User: The target is the HipA N-terminal subdomain 1 domain-containing protein.

Target sequence: MSRKGKVFNQGVLAGLLEESEEGYIFQYDSDYLARSGSRPICLTMPKQKEPYVSEHLFPFFHGLLAEGVTKDLQCRDLKIDENDHFGRLLKTANFDIIGSVTVEEGLSL

Starting nanobody, numbered sequentially along the chain: QLQLVESGGGLVQAGGSMRLSCAASRNISDTYAGWHRQAPGKQRELVAKIVGSYTYHADSVKGRFTISRDNTKNTVYLQMNSLKVEDTAVYYCAAYEIHLNEDYWGQGTQVTVSS

Co-folded model of the target and the binder:
Amino acid sequence: MSRKGKVFNQGVLAGLLEESEEGYIFQYDSDYLARSGSRPICLTMPKQKEPYVSEHLFPFFHGLLAEGVTKDLQCRDLKIDENDHFGRLLKTANFDIIGSVTVEEGLSL
Amino acid sequence: QLQLVESGGGLVQAGGSMRLSCAASRNISDTYAGWHRQAPGKQRELVAKIVGSYTYHADSVKGRFTISRDNTKNTVYLQMNSLKVEDTAVYYCAAYEIHLNEDYWGQGTQVTVSS
């Protein structure tokens, strides 16, 4: 079982973020990589064809999550386990007012 | 609409080898693709997946099975070596199409390993 998040940068599909039992995978979309002038989603994940693989949610994505009171309200209102960081990402990072990167929930297999 | 068709299954003796193929109706080089299996009376389980050049194999098949992809033929393979009776199952090819946000499954191909 895996959960997927479609990652957009400035409204353009930039890649796919997957959570599974073995960890996390982020892969840039091939059209995005081919797009002239497209920028990486963050400094620690430069553009490349090969996926990034990690046991833990990549720090950039973890940094998109709300903290403090906002976290408490979001998790209560959306009925989310606050320790399920990937679930929080899928439900709350589809609006990014400060940055350019958003995450939308994708279908899971 | 993406179509996936598995082939290569059949009867094989334990210790033998077999290669499954999954032909896709269009280019899937940028998709998540994988092989799952379902033995009688059991839940469908992931056997292997491929994302770009990254591959994952379940512990039960690691070292014996190898997933690969030929992007020029739109085909995903599962090379199965050192087959065991417990590998008997229906094997399904699956892919996730990010631009359509849809999962696709093949019809399945039976693999039967006899002792």
């Amino acid at each position: 079982m895996s959960r997927k998040g479609k990652v957009f940068n400035q409204g353009v599909l930039a890649g796919l973020l997957e959570e599974s039992e073995e960890g996390y995978i982020f892969q840039y979309d091939s059209d995005y990589l081919a797009r002239s002038g497209s920028r990486p989603i963050c400094l620690t994940m430069p553009k490349q064809k090969e996926p990034y693989v990690s046991e833990h949610l990549f720090p950039f994505f973890h940094g998109l999550l709300a903290e403090g009171v906002t976290k408490d309200l979001q998790c209560r209102d959306l009925k989310i386990d606050e320790n399920d960081h990937f679930g929080r990402l899928l439900k709350t990072a589809n609006f990014d007012i400060i940055g350019s990167v958003t995450v939308e929930e994708g279908l899971s297999l | 609409q993406l179509q996936l068709v598995e082939s290569g299954g059949g009867l094989v003796q334990a210790g033998g080898s077999m290669r499954l193929s999954c032909a896709a109706s269009r280019n899937i080089s940028d998709t998540y693709a994988g092989w799952h299996r379902q033995a009688p009376g059991k839940q469908r389980e992931l056997v292997a997946k491929i994302v770009g050049s990254y591959t994952y194999h379940a512990d039960s098949v690691k070292g014996r099975f190898t997933i690969s992809r030929d992007n020029t033929k739109n085909t995903v393979y599962l090379q199965m070596n050192s087959l065991k009776v417990e590998d008997t199952a229906v094997y399904y090819c699956a892919a996730y199409e990010i631009h359509l946000n849809e999962d696709y499954w093949g019809q399945g191909t039976q693999v039967t390993v006899s002792s």

All structures here, and every gain, loss or tie in binding, are computed rather than measured.

The first design puts lysine in place of Tyr96, a binder CDR3 residue that rests against target Lys4 and Leu16. Is the target predicted to be held more firmly than by the starting nanobody?

Reply: No, less firmly, and no reliable bound structure emerges. Lysine probably suffers both from losing the ring's packing and from bringing a positive charge near target Lys4. The starting nanobody remains the current lead.

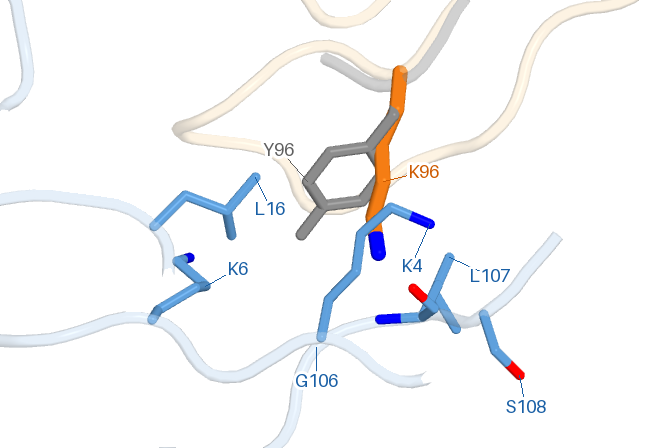
Lysine (orange) in place of Tyr96 (gray), overlaid on the earlier pose, with target residues including Lys4 and Leu16 in blue. In every panel, a dashed line is a polar contact in that particular model; the text follows the consensus of the predictions, so the two can differ.

User: Binder Asp103, also in CDR3, lies against target Leu109. Which is predicted to bind more tightly, the current lead or a design with tyrosine in place of Asp103?

Reply: The tyrosine design, which becomes the current lead. Tyr103 hydrogen-bonds to target Lys4 and lies against target Leu107 and Leu109. Its ring likely suits the leucines better than a short acid does, while its hydroxyl gives the lysine a polar partner. Elsewhere, binder Asp30 gains a salt bridge to target Lys49, and binder Val51 loses contact with target Ile25.

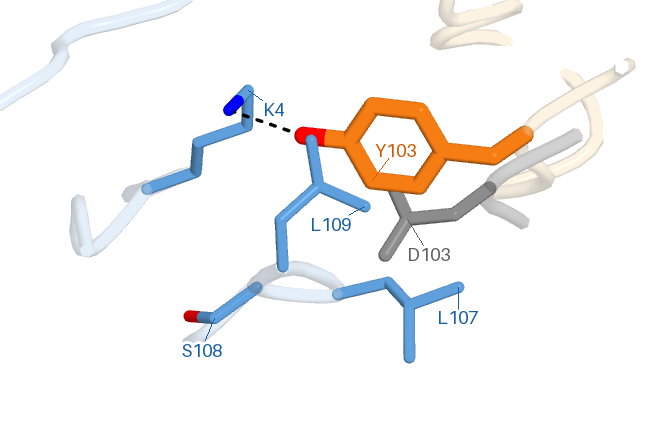
Tyrosine in place of Asp103, with target Lys4, Leu107 and Leu109.

User: Next come threonine in place of Gly52 and aspartate in place of Asn101. Binder Gly52, in CDR2, grazes target Gln27, Glu50 and Pro51. Binder Asn101, in CDR3, contacts target Lys6, Gly106 and Leu107, hydrogen-bonding to that leucine's backbone. How does the predicted affinity compare?

Reply: It closely matches that of the current lead, so neither mutation is kept. Thr52 hydrogen-bonds to target Gln27, while Asp101 keeps the backbone bond but leaves target Lys6. Binder Asp30 and Lys49 each lose a salt bridge, and binder Ser53 loses its backbone hydrogen bond to target Glu50, so gains and losses may cancel.

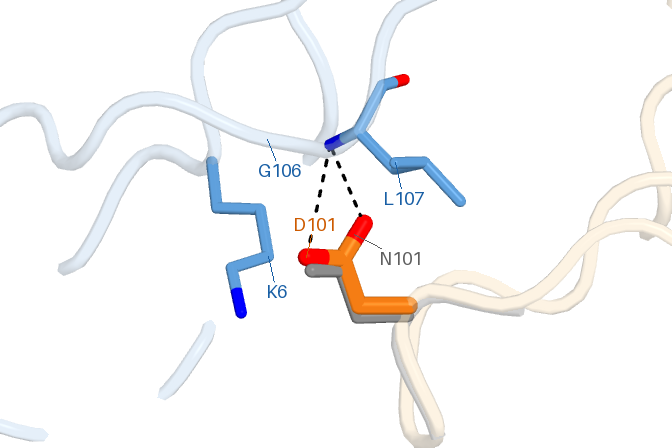
Aspartate in place of Asn101, with target Lys6, Gly106 and Leu107.

User: Now aspartate in place of Asn101 is paired with leucine in place of Ile98, a CDR3 residue touching target Lys6, Leu13 and Leu16. What is the expected effect on binding?

Reply: It is likely improved, and both mutations join the current lead. Leu98 keeps the isoleucine's partners and adds target Gly15 and Asp29. Asp101 retains the asparagine's contacts and here forms a salt bridge with target Lys6, though binder Asp30 loses its own bridge. Closer fit and charge pairing may both help, but neither mutation is tested alone.

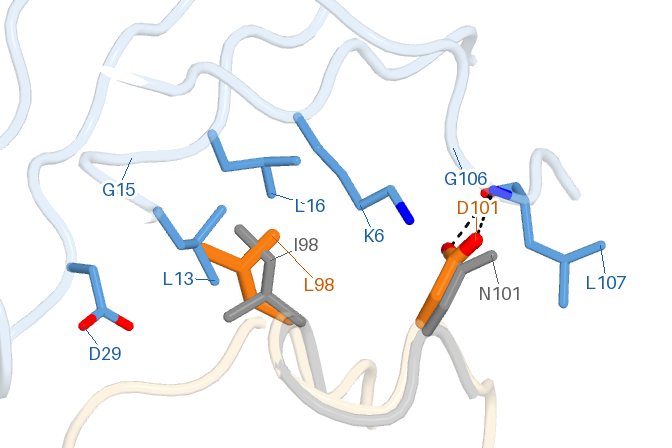
Leucine in place of Ile98 and aspartate in place of Asn101, with target Lys6, Leu13, Leu16 and Leu107.

User: Binder Tyr103 now hydrogen-bonds to target Lys4 and lies along target Leu107, Ser108 and Leu109. True or false: glutamate in place of Tyr103 is predicted to bind less tightly.

Reply: True, so the tyrosine stays. Glu103 contacts only target Leu109. An acid might seem a natural partner for target Lys4, but no salt bridge appears, and the ring's broad contact is probably missed.

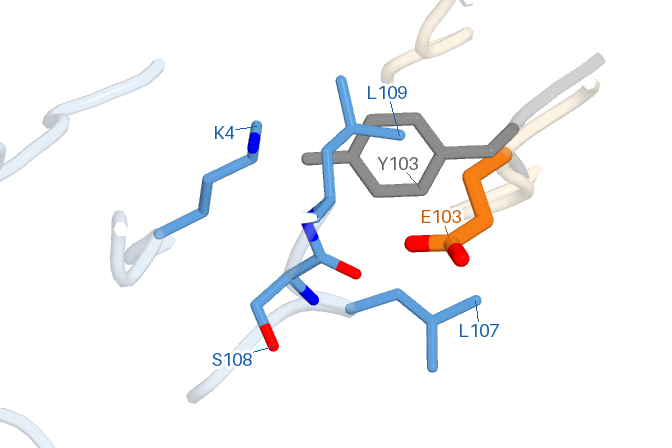
Glutamate in place of Tyr103, with target Lys4, Leu107 and Leu109.

User: Binder Tyr96 still rests against target Lys4 and Leu16. If aspartate in place of Tyr96 were the only difference from the current lead, would predicted binding remain the same?

Reply: No, it would fall sharply, and the mutation is dropped. The complex cannot be modelled with confidence. Since a negative charge hurts here as well as a positive one, the likelier common cause is the loss of aromatic packing against target Leu16.

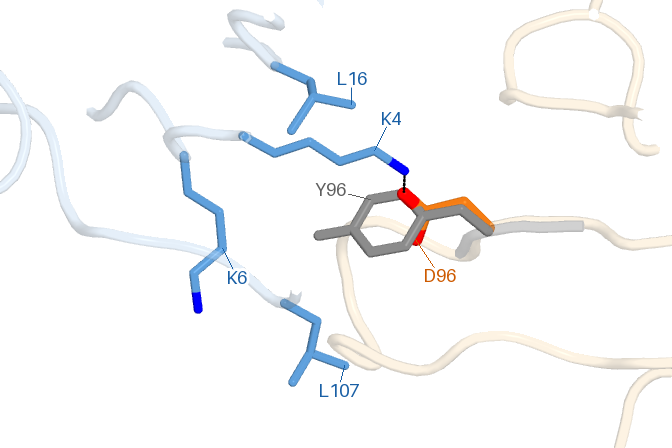
Aspartate in place of Tyr96, with target Lys4, Lys6 and Leu16.

User: I'm curious about aspartate in place of Tyr103, which restores the starting residue where the ring meets target Lys4, Leu107, Ser108 and Leu109. Is the target bound more firmly?

Reply: No, it is predicted to be bound less firmly, and the current lead stands. Asp103 reaches both target leucines but makes no hydrogen bond to Lys4. Like the glutamate result, this suggests that the site prefers a large ring to an acid.

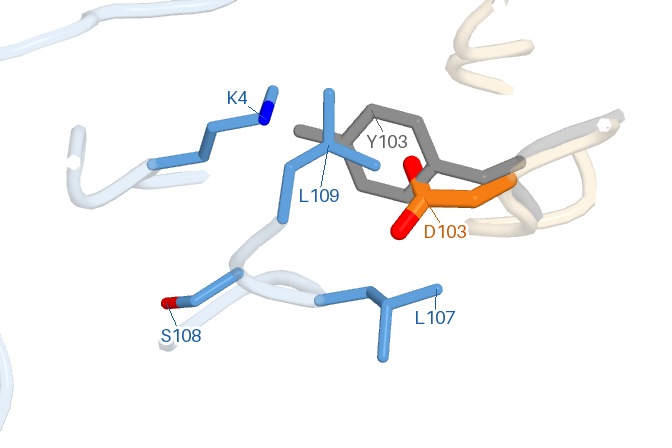
Aspartate in place of Tyr103, with target Lys4, Leu107 and Leu109.

User: Take threonine in place of Asp30 together with glutamate in place of Leu98. Binder Asp30, in CDR1, hydrogen-bonds to target Ser30, and binder Leu98 sits among target Lys6, Leu13, Gly15, Leu16 and Asp29. Does this design or the current lead bind more tightly?

Reply: The current lead does, by a wide predicted margin, and it stays. The variant has no dependable binding arrangement. Burying a charge between the target's leucines, near its Asp29, is a plausible cause, although the threonine's share cannot be separated.

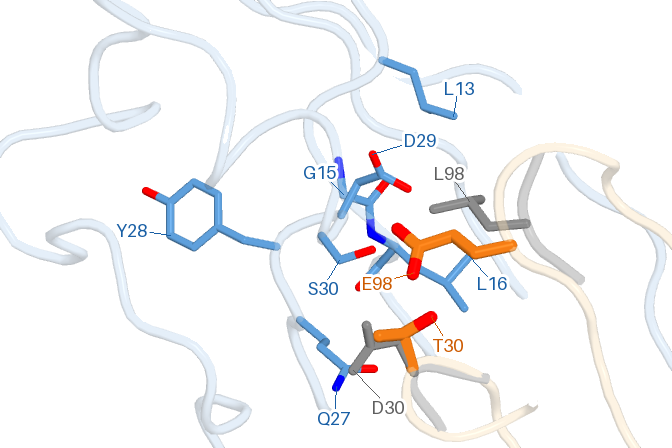
Glutamate in place of Leu98 and threonine in place of Asp30, overlaid on the earlier pose, with target Leu13, Leu16, Asp29 and Ser30.

User: Binder Tyr56, in CDR2, leans on target Glu21 and Glu22. How does isoleucine in place of Tyr56 compare in affinity?

Reply: It is predicted to match the current lead closely and is not adopted. Ile56 only brushes target Ser20, Glu22 and Ile25, which suggests that the ring's contact with the glutamates contributes little.

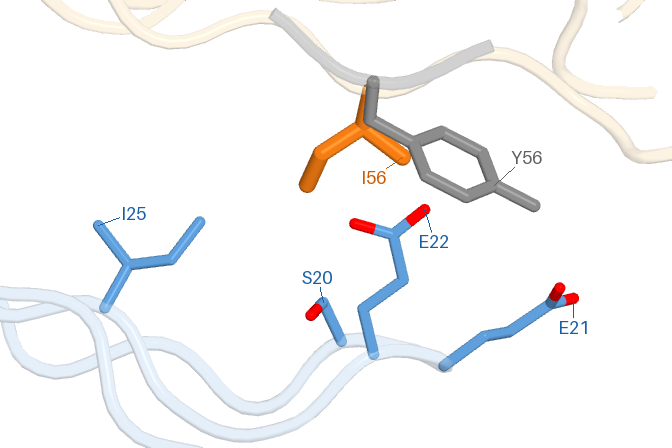
Isoleucine in place of Tyr56, with target Ser20, Glu21, Glu22 and Ile25.

User: Binder Val51, in CDR2, sits against target Gln27 and Pro51. Give the expected binding outcome of aspartate in place of Val51.

Reply: Binding is likely to be severely impaired, so valine is retained. No trustworthy complex is predicted. Aspartate is close to valine in size, but it would probably have to shed water against this uncharged patch with little in return.

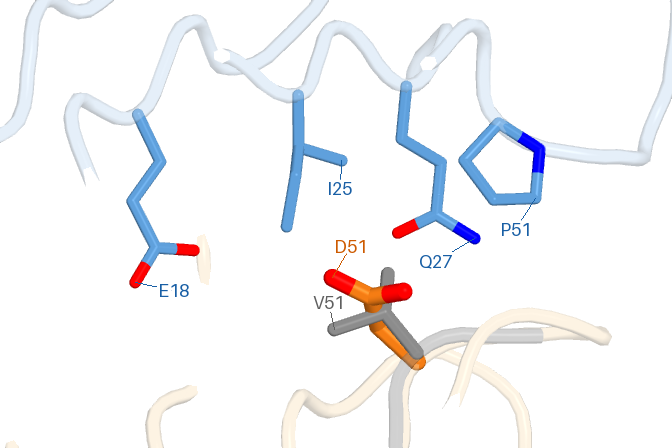
Aspartate in place of Val51, overlaid on the earlier pose, with target Ile25, Gln27 and Pro51.

User: True or false: arginine in place of Tyr96, the ring beside target Lys4 and Leu16, gives looser binding than the current lead.

Reply: True, predicted binding is far looser, and Tyr96 stays. The modelled placement is too uncertain to read contacts from. Arginine has a flat end group, but its charge probably makes it a poor substitute for a ring between a lysine and a leucine.

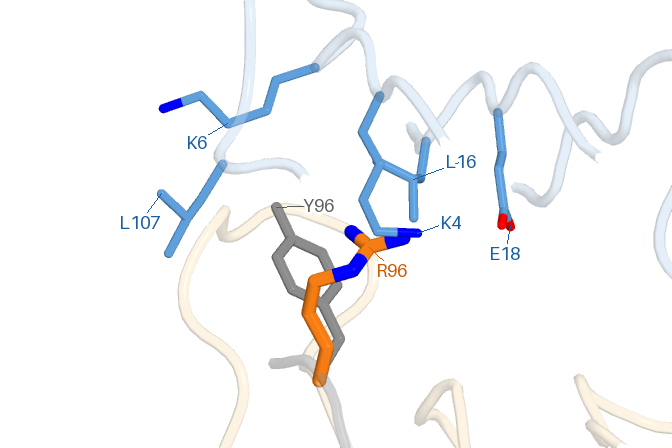
Arginine in place of Tyr96, overlaid on the earlier pose, with target Lys4, Lys6 and Leu16.

User: Suppose the only change is phenylalanine in place of Tyr56, which touches target Glu21 and Glu22. Would binding remain the same?

Reply: Yes, it is expected to stay about the same, and the current lead is unchanged. Phe56 keeps contact with target Glu22 alone, while binder Tyr32 picks up target Leu16. Taken with the isoleucine result, neither the hydroxyl nor the ring seems essential here.

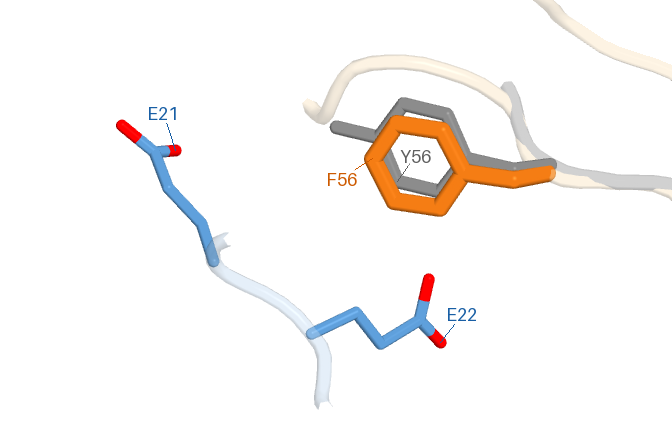
Phenylalanine in place of Tyr56, with target Glu21 and Glu22.

User: Binder Asp101 forms a salt bridge with target Lys6, touches target Gly106 and hydrogen-bonds to the backbone of target Leu107. Does histidine in place of Asp101 hold the target more firmly?

Reply: No, much less firmly in the prediction, so aspartate is kept. No convincing bound structure is found. Histidine lacks the negative charge, and its bulk may disrupt the backbone hydrogen bond that both aspartate and asparagine make.

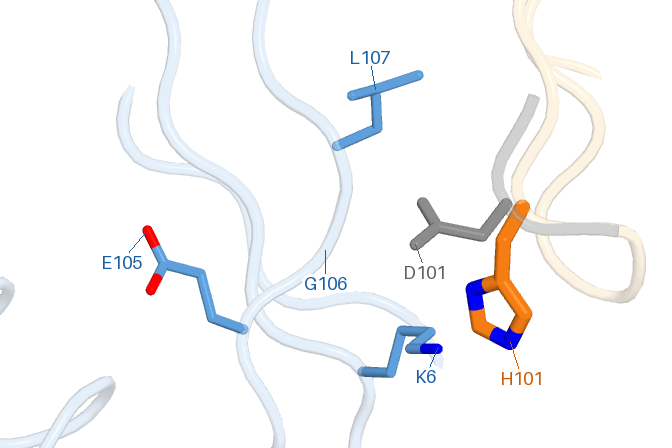
Histidine in place of Asp101, overlaid on the earlier pose, with target Lys6, Gly106 and Leu107.

User: In the current lead, binder Tyr32 of CDR1 only skims target Leu109. Compare proline in place of Tyr32 with that lead: which is predicted to bind more tightly?

Reply: The proline design, which takes over as the current lead. Pro32 makes only glancing contact with target Leu16 and Gln27, and binder Asp30 loses its hydrogen bond to target Ser30, so the contacts do not explain the gain. Proline restricts the backbone and might steady the loop, but that is conjecture.

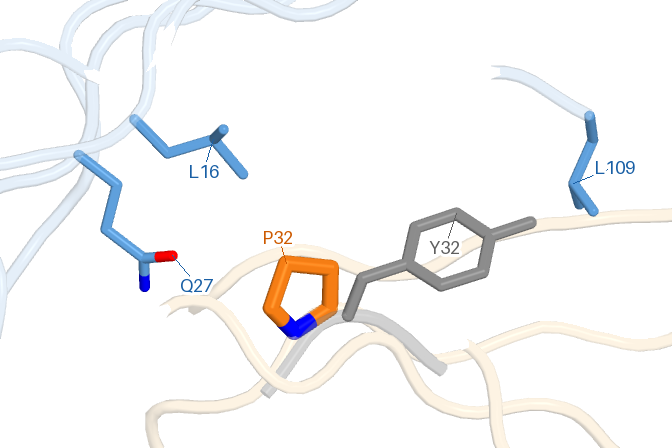
Proline in place of Tyr32, with target Leu16, Gln27 and Leu109.

User: With Pro32 present, binder Tyr96 still meets target Lys4 and Leu16. How does arginine in place of Tyr96 compare in affinity now?

Reply: It is predicted to fall far short of the current lead and is set aside. Again there is no credible complex, so the apparent need for the ring persists despite the change in CDR1.

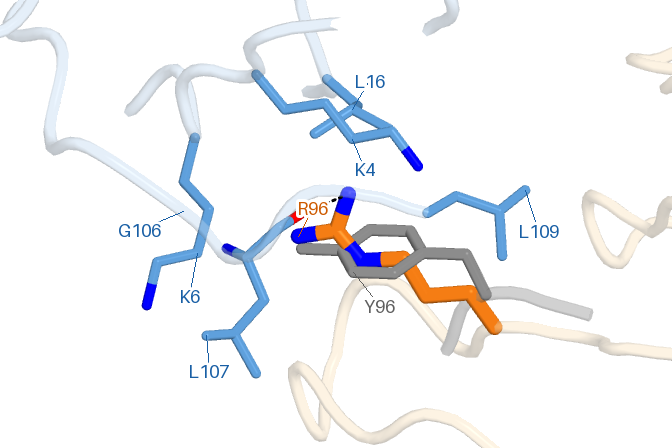
Arginine in place of Tyr96, with target Lys4, Lys6, Leu16 and Leu107.

User: What outcome is expected for glutamate in place of Tyr96, at that same contact with target Lys4 and Leu16?

Reply: Binding is likely to be greatly weakened, with no well-defined placement on the target, and the tyrosine remains. Glutamate reaches farther than aspartate, yet the target's nearby lysines do not rescue it. Charged side chains of either sign seem unable to replace the ring's packing.

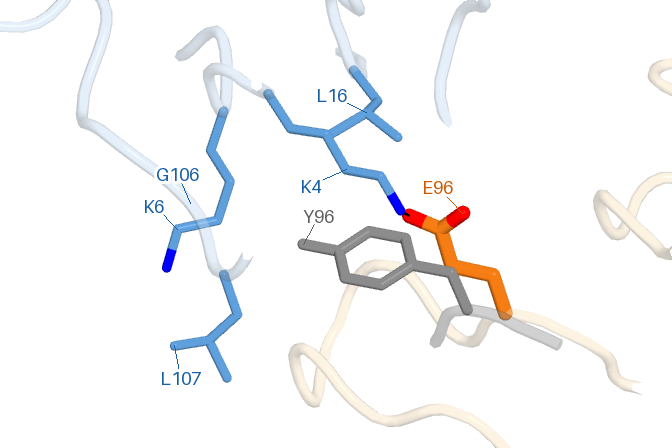
Glutamate in place of Tyr96, with target Lys4, Lys6 and Leu16.

User: Consider leucine in place of Gly52 plus tyrosine in place of His99. The glycine lightly meets target Gln27, Glu50 and Pro51, while the CDR3 histidine contacts target Leu13 and hydrogen-bonds to target Asp29. True or false: this design binds less tightly.

Reply: True, according to the prediction, so neither mutation carries forward. Leu52 presses against target Gln27, Lys49, Glu50 and Pro51, and Tyr99 keeps the histidine's contacts while adding a hydrogen bond to target Asp31. Binder Asp30 gains a backbone hydrogen bond to target Gln27, though binder Val51 loses target Ile25. These mostly added contacts do not account for the decline, and neither mutation can be singled out.

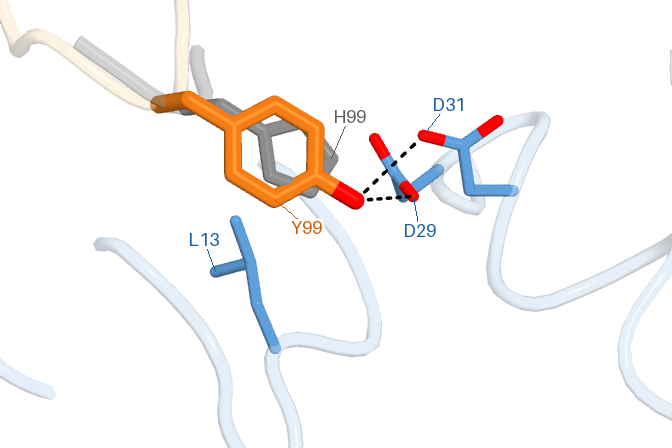
Tyrosine in place of His99, with target Leu13, Asp29 and Asp31.

User: Binder Leu98 nestles among target Lys6, Leu13, Gly15, Leu16 and Asp29, and binder Tyr103 engages target Lys4, Leu107 and Leu109. With tyrosine in place of Leu98 and aspartate in place of Tyr103, would predicted binding stay the same?

Reply: No, it would drop steeply, and the current lead holds. Tyr98 hydrogen-bonds to target Asp29 but loses target Lys6 and Gly15, while Asp103 lacks the bond to target Lys4. Binder Val51, Ser53 and His99 also lose contacts. Asp103 alone is unfavorable in an earlier design, and an oversized ring at position 98 may add to the cost.

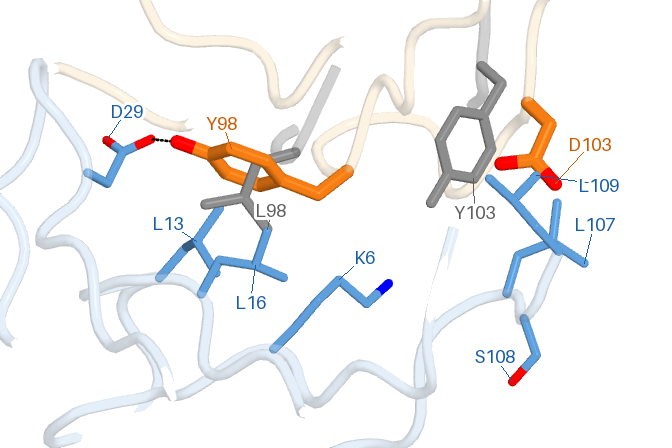
Tyrosine in place of Leu98 and aspartate in place of Tyr103, with target Leu13, Leu16, Asp29, Leu107 and Leu109.

User: Which design ranks highest overall?

Reply: The one with proline in place of Tyr32, leucine in place of Ile98, aspartate in place of Asn101 and tyrosine in place of Asp103. It is predicted to bind far better than the starting nanobody, and its interface is modelled with confidence.

Its sequence: QLQLVESGGGLVQAGGSMRLSCAASRNISDTPAGWHRQAPGKQRELVAKIVGSYTYHADSVKGRFTISRDNTKNTVYLQMNSLKVEDTAVYYCAAYELHLDEYYWGQGTQVTVSS

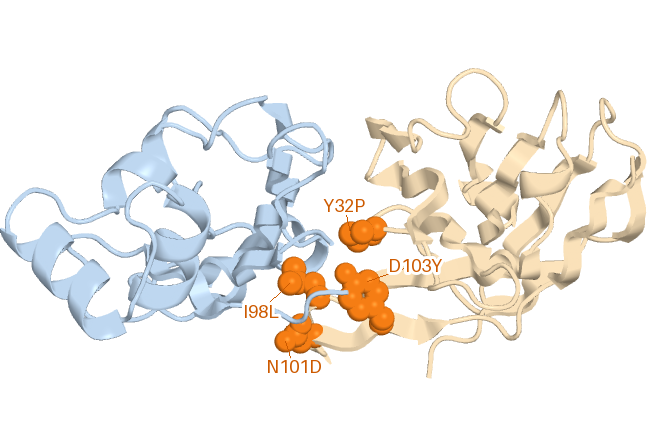
The whole final complex, with the target pale blue, the binder pale orange and the side chains that differ from the start as orange spheres.

User: What does this target want from a binder?

Reply: The predictions favor a CDR3 that covers the target's leucines and offers partners to the lysines beside them. That means tyrosine at binder position 96 against target Lys4 and Leu16, leucine at 98 between target Leu13 and Leu16, and tyrosine at 103 linking target Lys4 to Leu107 and Leu109. At binder position 101 they favor a small polar side chain that bonds to the backbone of target Leu107, with aspartate also able to pair with target Lys6.

Outside CDR3, they favor a small nonpolar residue such as valine at binder position 51 and proline at 32, while 56 tolerates isoleucine or phenylalanine. They disfavor either charge at 96, acids at 51 and 103, and histidine at 101. Glutamate or tyrosine at 98, and added bulk at 52 and 99 together, also look worth avoiding, though that evidence comes only from paired mutations.